Shaping a nanobody against a PDZ domain

A binding site that mixes greasy and charged side chains poses an awkward chemical problem: a partner has to cover the hydrophobic surface without stranding the nearby charges away from water. The site here, on a PDZ domain-containing protein from Clupeocephala, was of that kind, with aliphatic, basic and acidic residues spread over strands, helices and loops.

The target sequence was: DRCKLHNVALSGGAPWGFTLRGGLEHGEPLIITKVEEGSKAAAVRLQAGDELVTINEVPLNGYRQEAICLVKGSHKTLTLEVKR

The starting binder, a 122-residue nanobody, was: DVQLVESGGGLVQPGGSLRLSCAASGFTISIYDMGWFRQAPGKEREFIGAIDDSGGDTWYAYSEKGRFTISRDNSKNTLYLQMNSLRPEDTAVYYCAASRDFKDSGKDYDYWGQGTLVTVSS

Here is the predicted structure of the unmutated complex.
């Protein structure tokens, strides 16, 4: 039950192949909900259920809007830190 | 019981404007990202753009976003698409869709409307 931090780095630009849900706007953590088979996200072993805590070395404030902005701003590389 | 219904489509001249509405019933859109899509005759359905659950952020799939504006009114459970400077190439069936999850592509939305036809012709 202990959370562990995992760092992954995706290359090649969007689409990255994951979806996310939640955020403080809804009183929820930011959770990866799907990782598409064969995708860039799958290649780096991102998993459904992972909680996003850092994007591109920016510690997240928990709001969904910030996370989406950072993901959309990542044109060639996207780095994520997740709790598993 | 869950339904999305688009309205406001019709015939419009090139250079004209049209506002589409998408009314939801059976669920509240306030916790969903909402998106607009279109499908022209003989083409695959294409993503136009989306708006986040609070209405604070929008994103568009192509450079035509300057002509199209997405908005929502959660108190009326309704999504809107304002289309300006319409061109014959915008002729398509326009669909709204809802997703609980952020998606960086226009795939696998949870609920879909039946579509409203927009024809741009002189």
């Amino acid at each position: 039950d202990r959370c562990k931090l995992h760092n992954v780095a995706l290359s090649g630009g969007a689409p990255w192949g994951f979806t996310l849900r939640g955020g403080l706007e809804h009183g929820e953590p930011l959770i990866i909900t799907k990782v598409e088979e064969g995708s860039k996200a799958a290649a780096v072993r991102l998993q459904a259920g992972d909680e996003l805590v850092t994007i591109n070395e920016v510690p997240l404030n928990g709001y969904r809007q910030e996370a989406i902005c950072l993901v959309k701003g990542s044109h060639k590389t996207l780095t994520l830190e997740v709790k598993r | 019981d869950v339904q999305l219904v688009e309205s406001g489509g019709g015939l419009v001249q090139p250079g004209g404007s049209l506002r589409l509405s998408c009314a939801a019933s059976g669920f509240t859109i306030s916790i969903y990202d909402m998106g607009w899509f279109r499908q022209a005759p003989g083409k695959e359905r294409e993503f136009i753009g989306a708006i986040d659950d609070s209405g604070g952020d929008t994103w568009y799939a192509y450079s035509e976003k300057g002509r199209f504006t997405i908005s929502r009114d959660n108190s009326k459970n309704t999504l809107y698409l304002q289309m300006n400077s319409l061109r014959p190439e915008d002729t398509a069936v326009y669909y709204c869709a809802a997703s609980r999850d952020f998606k960086d592509s226009g795939k696998d939305y949870d609920y879909w409307g039946q579509g409203t036809l927009v024809t741009v012709s002189s």

Nothing was measured here, as all structures were predicted and every binding outcome was inferred from them. Residues are numbered sequentially along each chain, not by an antibody scheme. A script chose the replacements, and each mutant was built on and compared with the incumbent, the best design up to that point. The starting nanobody could not be placed on the target with confidence.

With Lys103Leu in CDR3, the binder's affinity for the target was predicted to fall. The replacement exchanged a long, flexible cation for a branched hydrocarbon. Neither the mutant nor its parent had a reliable pose, so the loss could not be traced to a contact, and the starting design stayed the incumbent.

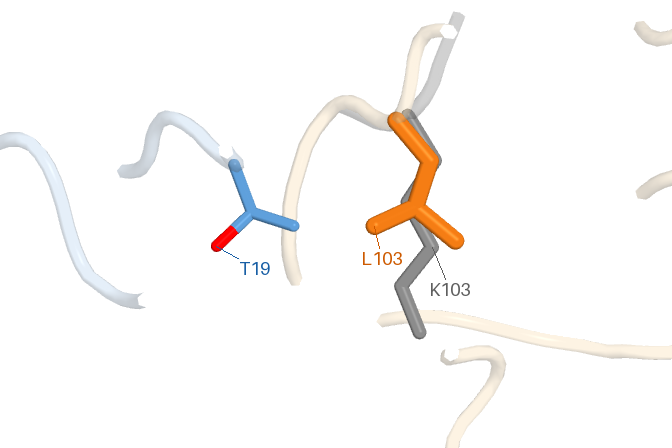
Binder Lys103Leu and target Thr19, with the old side chain in gray, the new one in orange and the target residue in blue. Only one of the repeated predictions is pictured each time, with dashes for its possible hydrogen bonds; only those that persist from model to model count as bonds in the text.

For Lys103Asn, the computed call was that binding stayed about flat. Asparagine also removed the charge, but left a short polar group at this CDR3 position. That suggested the charge itself was dispensable, although the pose was still too uncertain to show why. The replacement was not kept.

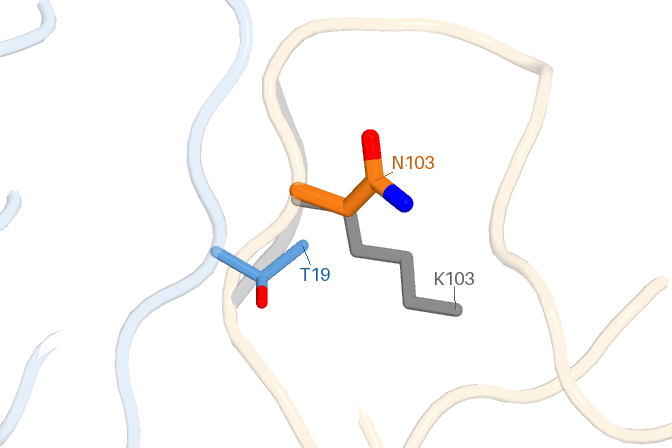
Binder Lys103Asn, shown with target Thr19.

Arg100Ser, modelled against the target, was unfavorable. This CDR3 position lost its guanidinium group and most of its reach, leaving a small hydroxyl side chain. With no trustworthy placement before or after, there was no telling whether charge or size mattered, and Arg100 stayed.

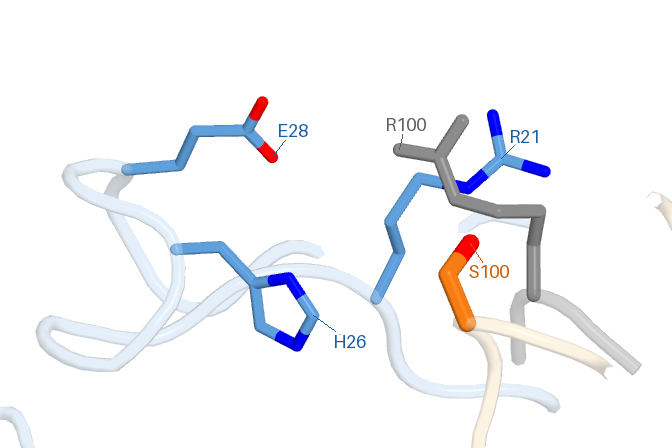
Binder Arg100Ser, shown with target Arg21, His26 and Glu28.

The binder was next modified through Trp59Glu/Asp101Trp, and its predicted affinity fell. CDR2 traded an aromatic ring for a carboxylate while CDR3 made the opposite trade, leaving the net charge unchanged. The complex remained ill defined, and neither replacement could be blamed individually. Both were dropped.

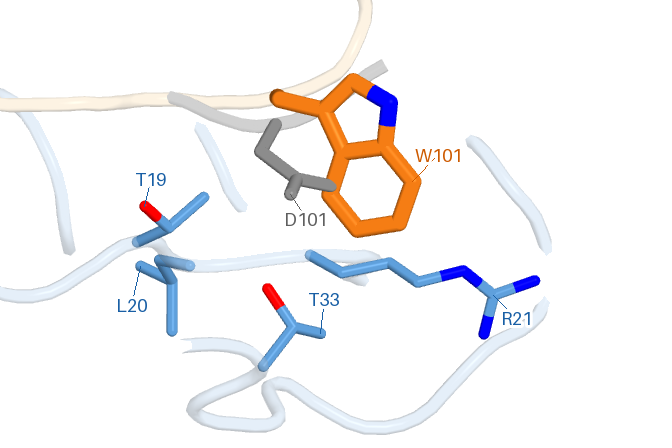
The binder's Asp101Trp replacement, shown with target Thr19, Leu20, Arg21 and Thr33.

As far as predicted binding went, Thr58Glu/Asp101Tyr was detrimental. Again an acid entered CDR2 while an aromatic ring displaced the aspartate in CDR3. The shared loss of Asp101 cast suspicion on that position, but each mutant had carried a second change and neither gave a dependable pose. The starting design remained the incumbent.

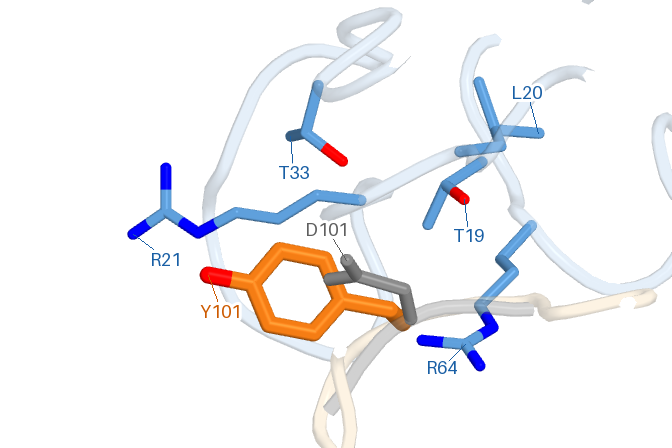
The binder's Asp101Tyr replacement, shown with target Thr19, Leu20, Arg21, Thr33 and Arg64.

Phe102Leu amounted to a computed setback. Leucine kept this CDR3 position hydrophobic but offered less surface than the flat phenyl ring. Size or shape may therefore have mattered, though there was no credible interface against which to check the idea. Phenylalanine was retained.

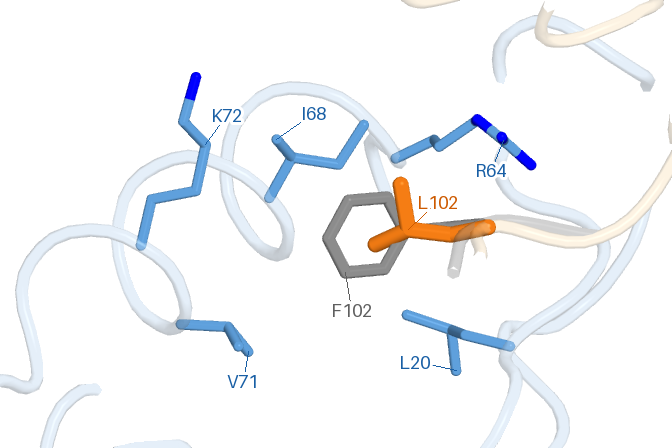
Binder Phe102Leu, shown with target Leu20, Arg64, Ile68, Val71 and Lys72.

When the binder carried Gly56His, its predicted affinity rose. The nanobody now took up a well-defined pose, with the new CDR2 imidazole resting against Gln65 on a target helix. Histidine supplied a polar surface suited to a glutamine neighbor, and replacing glycine may also have restricted the loop's freedom. Either effect could have helped settle the complex. This mutant became the incumbent.

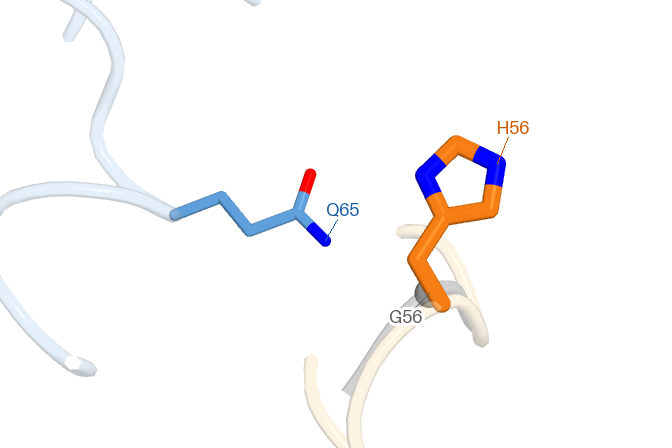
Binder Gly56His, shown with target Gln65.

The call for Asp101Tyr/Asp104Glu was that predicted binding went sharply down. In the incumbent's CDR3, Asp101 lay against the target's strand residues Thr19, Arg21 and Thr33, forming a salt bridge with Arg21 and a hydrogen bond to Thr33. Binder Asp104 touched Pro15 in a target loop and hydrogen-bonded to the backbone of the adjacent Trp16. The mutant could no longer be placed reliably. Tyrosine could not reproduce the salt bridge, a plausible cause, but the pair did not separate the two effects. Both were discarded.

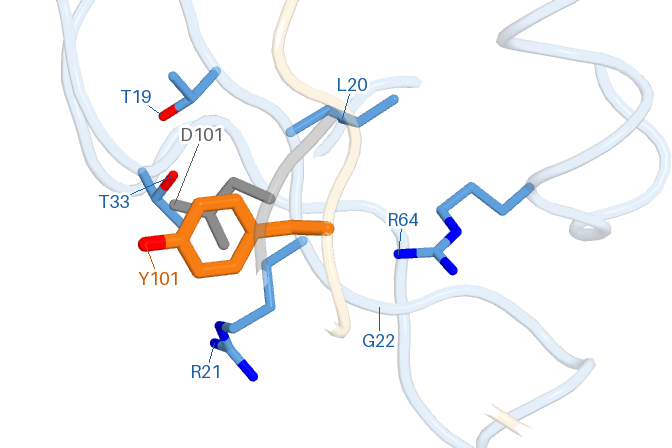
The binder's Asp101Tyr replacement, shown with target Thr19, Leu20, Arg21, Gly22, Thr33 and Arg64.

Against this target, Asp108Glu was computed to be unfavorable. The CDR3 aspartate sat near target Glu36, an uncomfortable pairing of negative charges, and glutamate preserved that pairing. The longer side chain may have aggravated the repulsion, but the contacts showed no clear difference. Asp108 stayed.

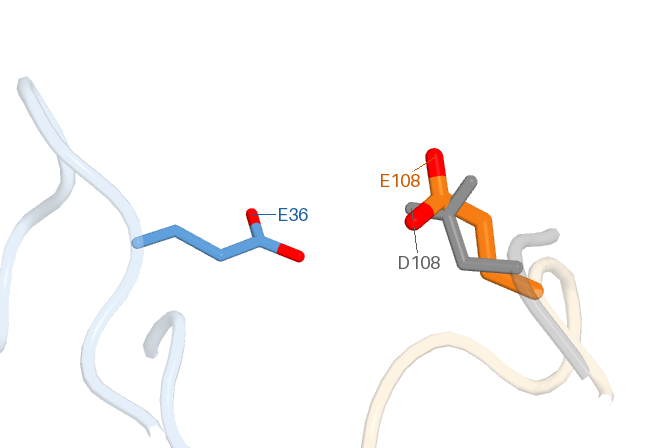
Binder Asp108Glu, shown with target Glu36.

Asp52Ser was the next modification, and the binder's expected affinity rose. The CDR2 aspartate had only grazed target Arg64 and Gln65, and serine was just as lightly engaged, with Arg64 and Ile68. Further along the loop, however, binder Asp57 came to rest against target Ile68. Removing a carboxylate with no firm partner may have lowered the cost of shedding water, or let CDR2 sit better against the helix. Ser52 was carried forward with His56.

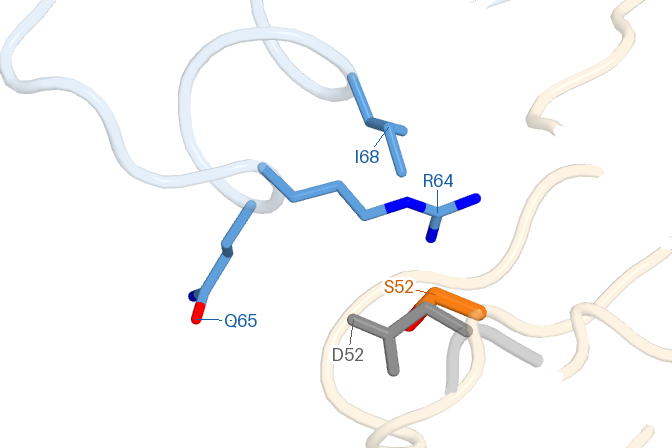
Binder Asp52Ser, shown with target Arg64, Gln65 and Ile68.

For modelled binding to the target, Asp33Phe was severely detrimental. The CDR1 aspartate had formed a salt bridge with target Arg64, whereas phenylalanine found no lasting partner. Binder His56 also lost its hydrogen bond to target Gln65, and binder Phe102 its contact with target Lys72. New interactions did appear: binder Ser54 hydrogen-bonded to Gln65, and binder Arg100 paired with target Glu28 while its backbone bonded to Arg64. These evidently fell short of compensating, which suggested that the Asp33 salt bridge helped position the wider interface. The incumbent stood.

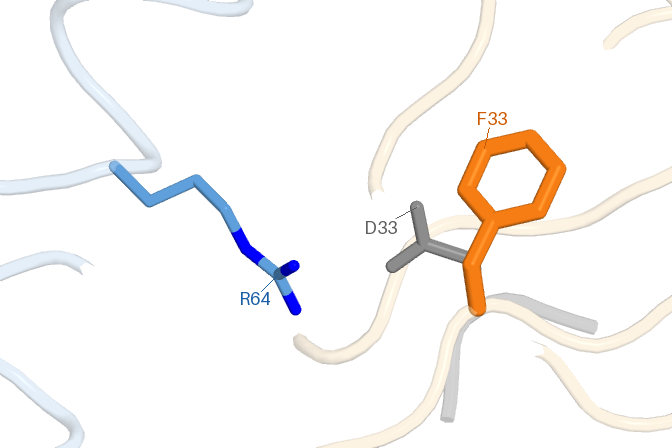
Binder Asp33Phe, shown with target Arg64.

The verdict on Asp53Phe was a large predicted setback. This CDR2 aspartate had hydrogen-bonded to target His26 and, like binder Asp33, formed a salt bridge with target Arg64. A phenyl ring could do neither job, and the mutant had no dependable binding mode. The surroundings of Arg64 seemed to call for compact carboxylates, and Asp53 was retained.

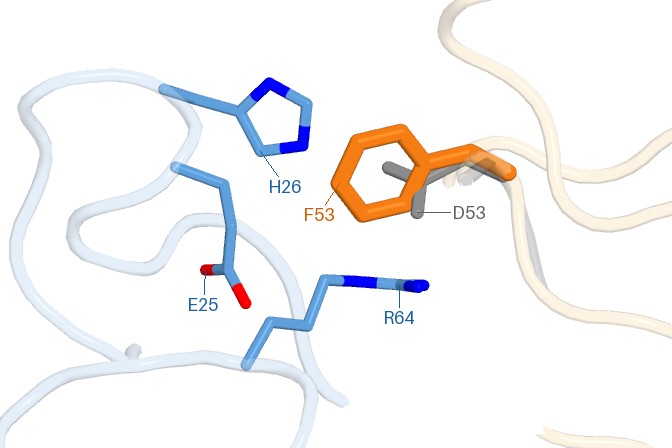
Binder Asp53Phe, laid onto the earlier design's pose and shown with target Glu25, His26 and Arg64.

With Asp57Ile in place, the binder's affinity was expected to rise. The CDR2 aspartate had leaned on target Ile68, putting a charge against a hydrocarbon. Isoleucine kept that contact and extended it to Gln65 and Cys69 on the same helix. A branched aliphatic side chain was probably both a better match for this patch and cheaper to bury. Ile57 joined Ser52 and His56 in the incumbent.

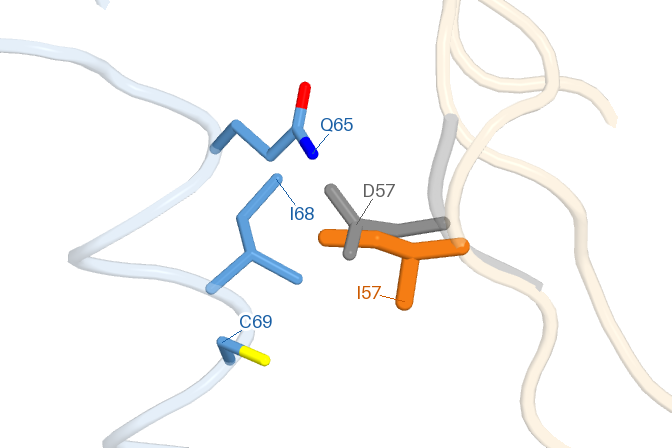
Binder Asp57Ile, shown with target Gln65, Ile68 and Cys69.

For Asp101Asn, the prediction was that binding went down. The amide still lay against target Arg21 and touched Thr19, but the salt bridge to Arg21 and the hydrogen bond to target Thr33 were gone. Elsewhere, binder Asp104 gained contact with target Trp16, while binder Ile31 lost contact with target His26. Because asparagine is nearly the same size as aspartate, this single replacement pointed to the charge as the useful feature, consistent with the earlier aromatic mutants here. Asp101 stayed.

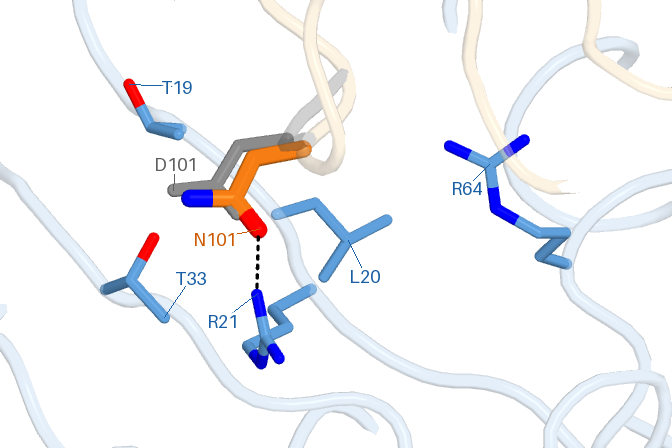
Binder Asp101Asn, shown with target Thr19, Leu20, Arg21, Thr33 and Arg64.

Asp108Asn, set against the target, had essentially no computed effect. In this incumbent, binder Asp108 formed a salt bridge with target Lys34 while still lying near target Glu36. Asparagine made no persistent contact, so an attraction and a repulsion disappeared together and may have roughly cancelled. The incumbent was unchanged.

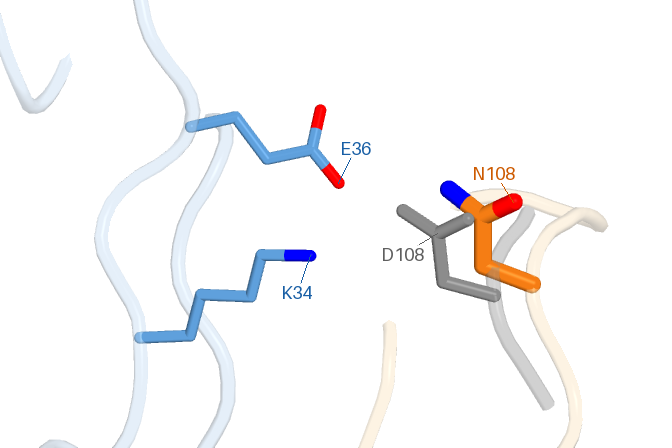
Binder Asp108Asn, shown with target Lys34 and Glu36.

The binder was then altered through Ile57Leu/Arg100Glu, and its modelled affinity fell. Leucine touched the same target residues as isoleucine, namely Gln65, Ile68 and Cys69. Binder Arg100 had lain against target Arg21, cation beside cation, whereas glutamate left that contact and made a backbone hydrogen bond to target Arg64. Relieving the repulsion might have been expected to help, so the contacts did not readily explain the result. Lost packing at position 100 or a poorer fit at 57 could have been responsible. Neither replacement was kept.

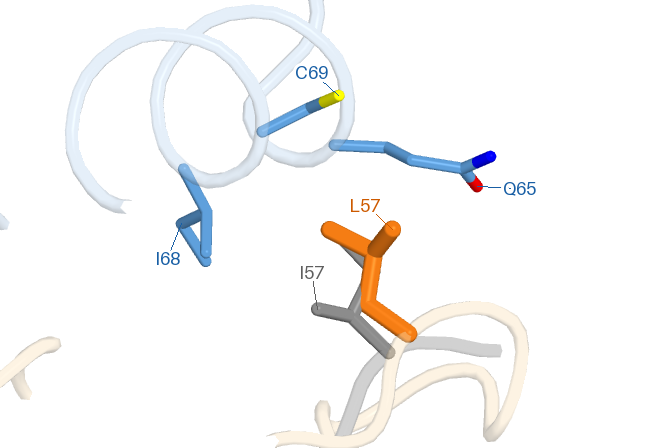
The binder's Ile57Leu replacement, shown with target Gln65, Ile68 and Cys69.

As for predicted binding, Lys103Ile/Asp104Glu was beneficial. In CDR3, isoleucine kept the lysine's contact with target Thr19. Glutamate stayed against target Pro15 and made a hydrogen bond to the Trp16 backbone, which aspartate had made in an earlier incumbent but lacked in this one. Binder Ser54 gained a hydrogen bond to target Gln65. Binder Arg100 exchanged its proximity to target Arg21 for a salt bridge with Glu28 and a backbone hydrogen bond to Arg64, and binder Asp108 was no longer close to target Glu36. Glutamate's reach and isoleucine's preference for extended backbone may have reseated the loop, but neither could be credited alone. Both were carried forward.

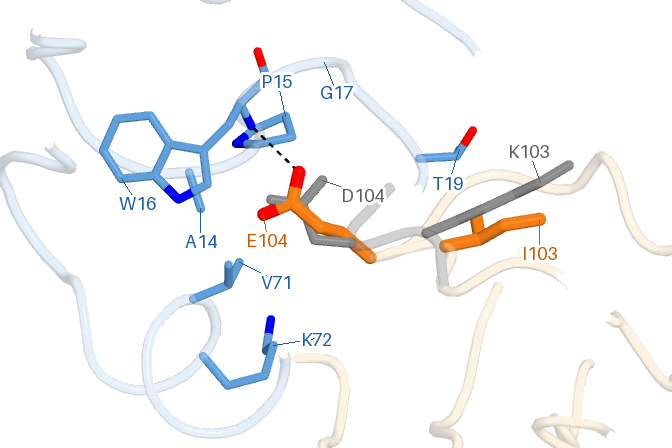
Binder Lys103Ile/Asp104Glu, shown with target Ala14, Pro15, Trp16, Gly17, Thr19, Val71 and Lys72.

The best design overall was thus Asp52Ser/Gly56His/Asp57Ile/Lys103Ile/Asp104Glu, which had a confidently modelled interface and was predicted to bind far better than the start.

Its sequence was: DVQLVESGGGLVQPGGSLRLSCAASGFTISIYDMGWFRQAPGKEREFIGAISDSGHITWYAYSEKGRFTISRDNSKNTLYLQMNSLRPEDTAVYYCAASRDFIESGKDYDYWGQGTLVTVSS

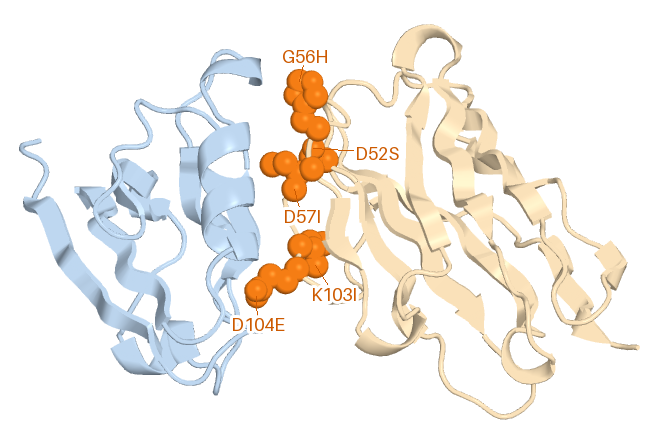
The final complex, with the target in pale blue, the binder in pale orange and the side chains that differ from the start as orange spheres.

Taken together, the predictions favored a binder that met the target's arginines with short carboxylates: Asp33 and Asp53 for target Arg64, and Asp101 for target Arg21 and the neighboring Thr33. They also favored hydrophobic cover for the aliphatic surface. Binder Phe102 lay among target Leu20, Ile68, Val71 and Lys72, with its backbone hydrogen-bonded to that of Leu20, while binder Ile57 covered the helix around Ile68 and Cys69. CDR2 did best with a small neutral residue at 52 and a histidine at 56, which joined Ser54 in hydrogen bonding to target Gln65.

Around that core, the favored binder set Ile31 against target His26, Trp59 against target Lys72 and Arg100 opposite target Glu28. Its Ile103 and Glu104, supported only as a pair, met target Thr19 and the loop at Pro15 and Trp16. Binder position 108 reached target Lys34 but tolerated a neutral amide, while glutamate there fared worse. The predictions argued most strongly against putting aromatic rings in place of the aspartates that paired with arginines, and also against neutralizing Asp101 or, on less certain structural grounds, shrinking Phe102. Trading an acid for a hydrophobic side chain improved computed binding where the acid faced hydrocarbon, and was costly where it already had an arginine partner.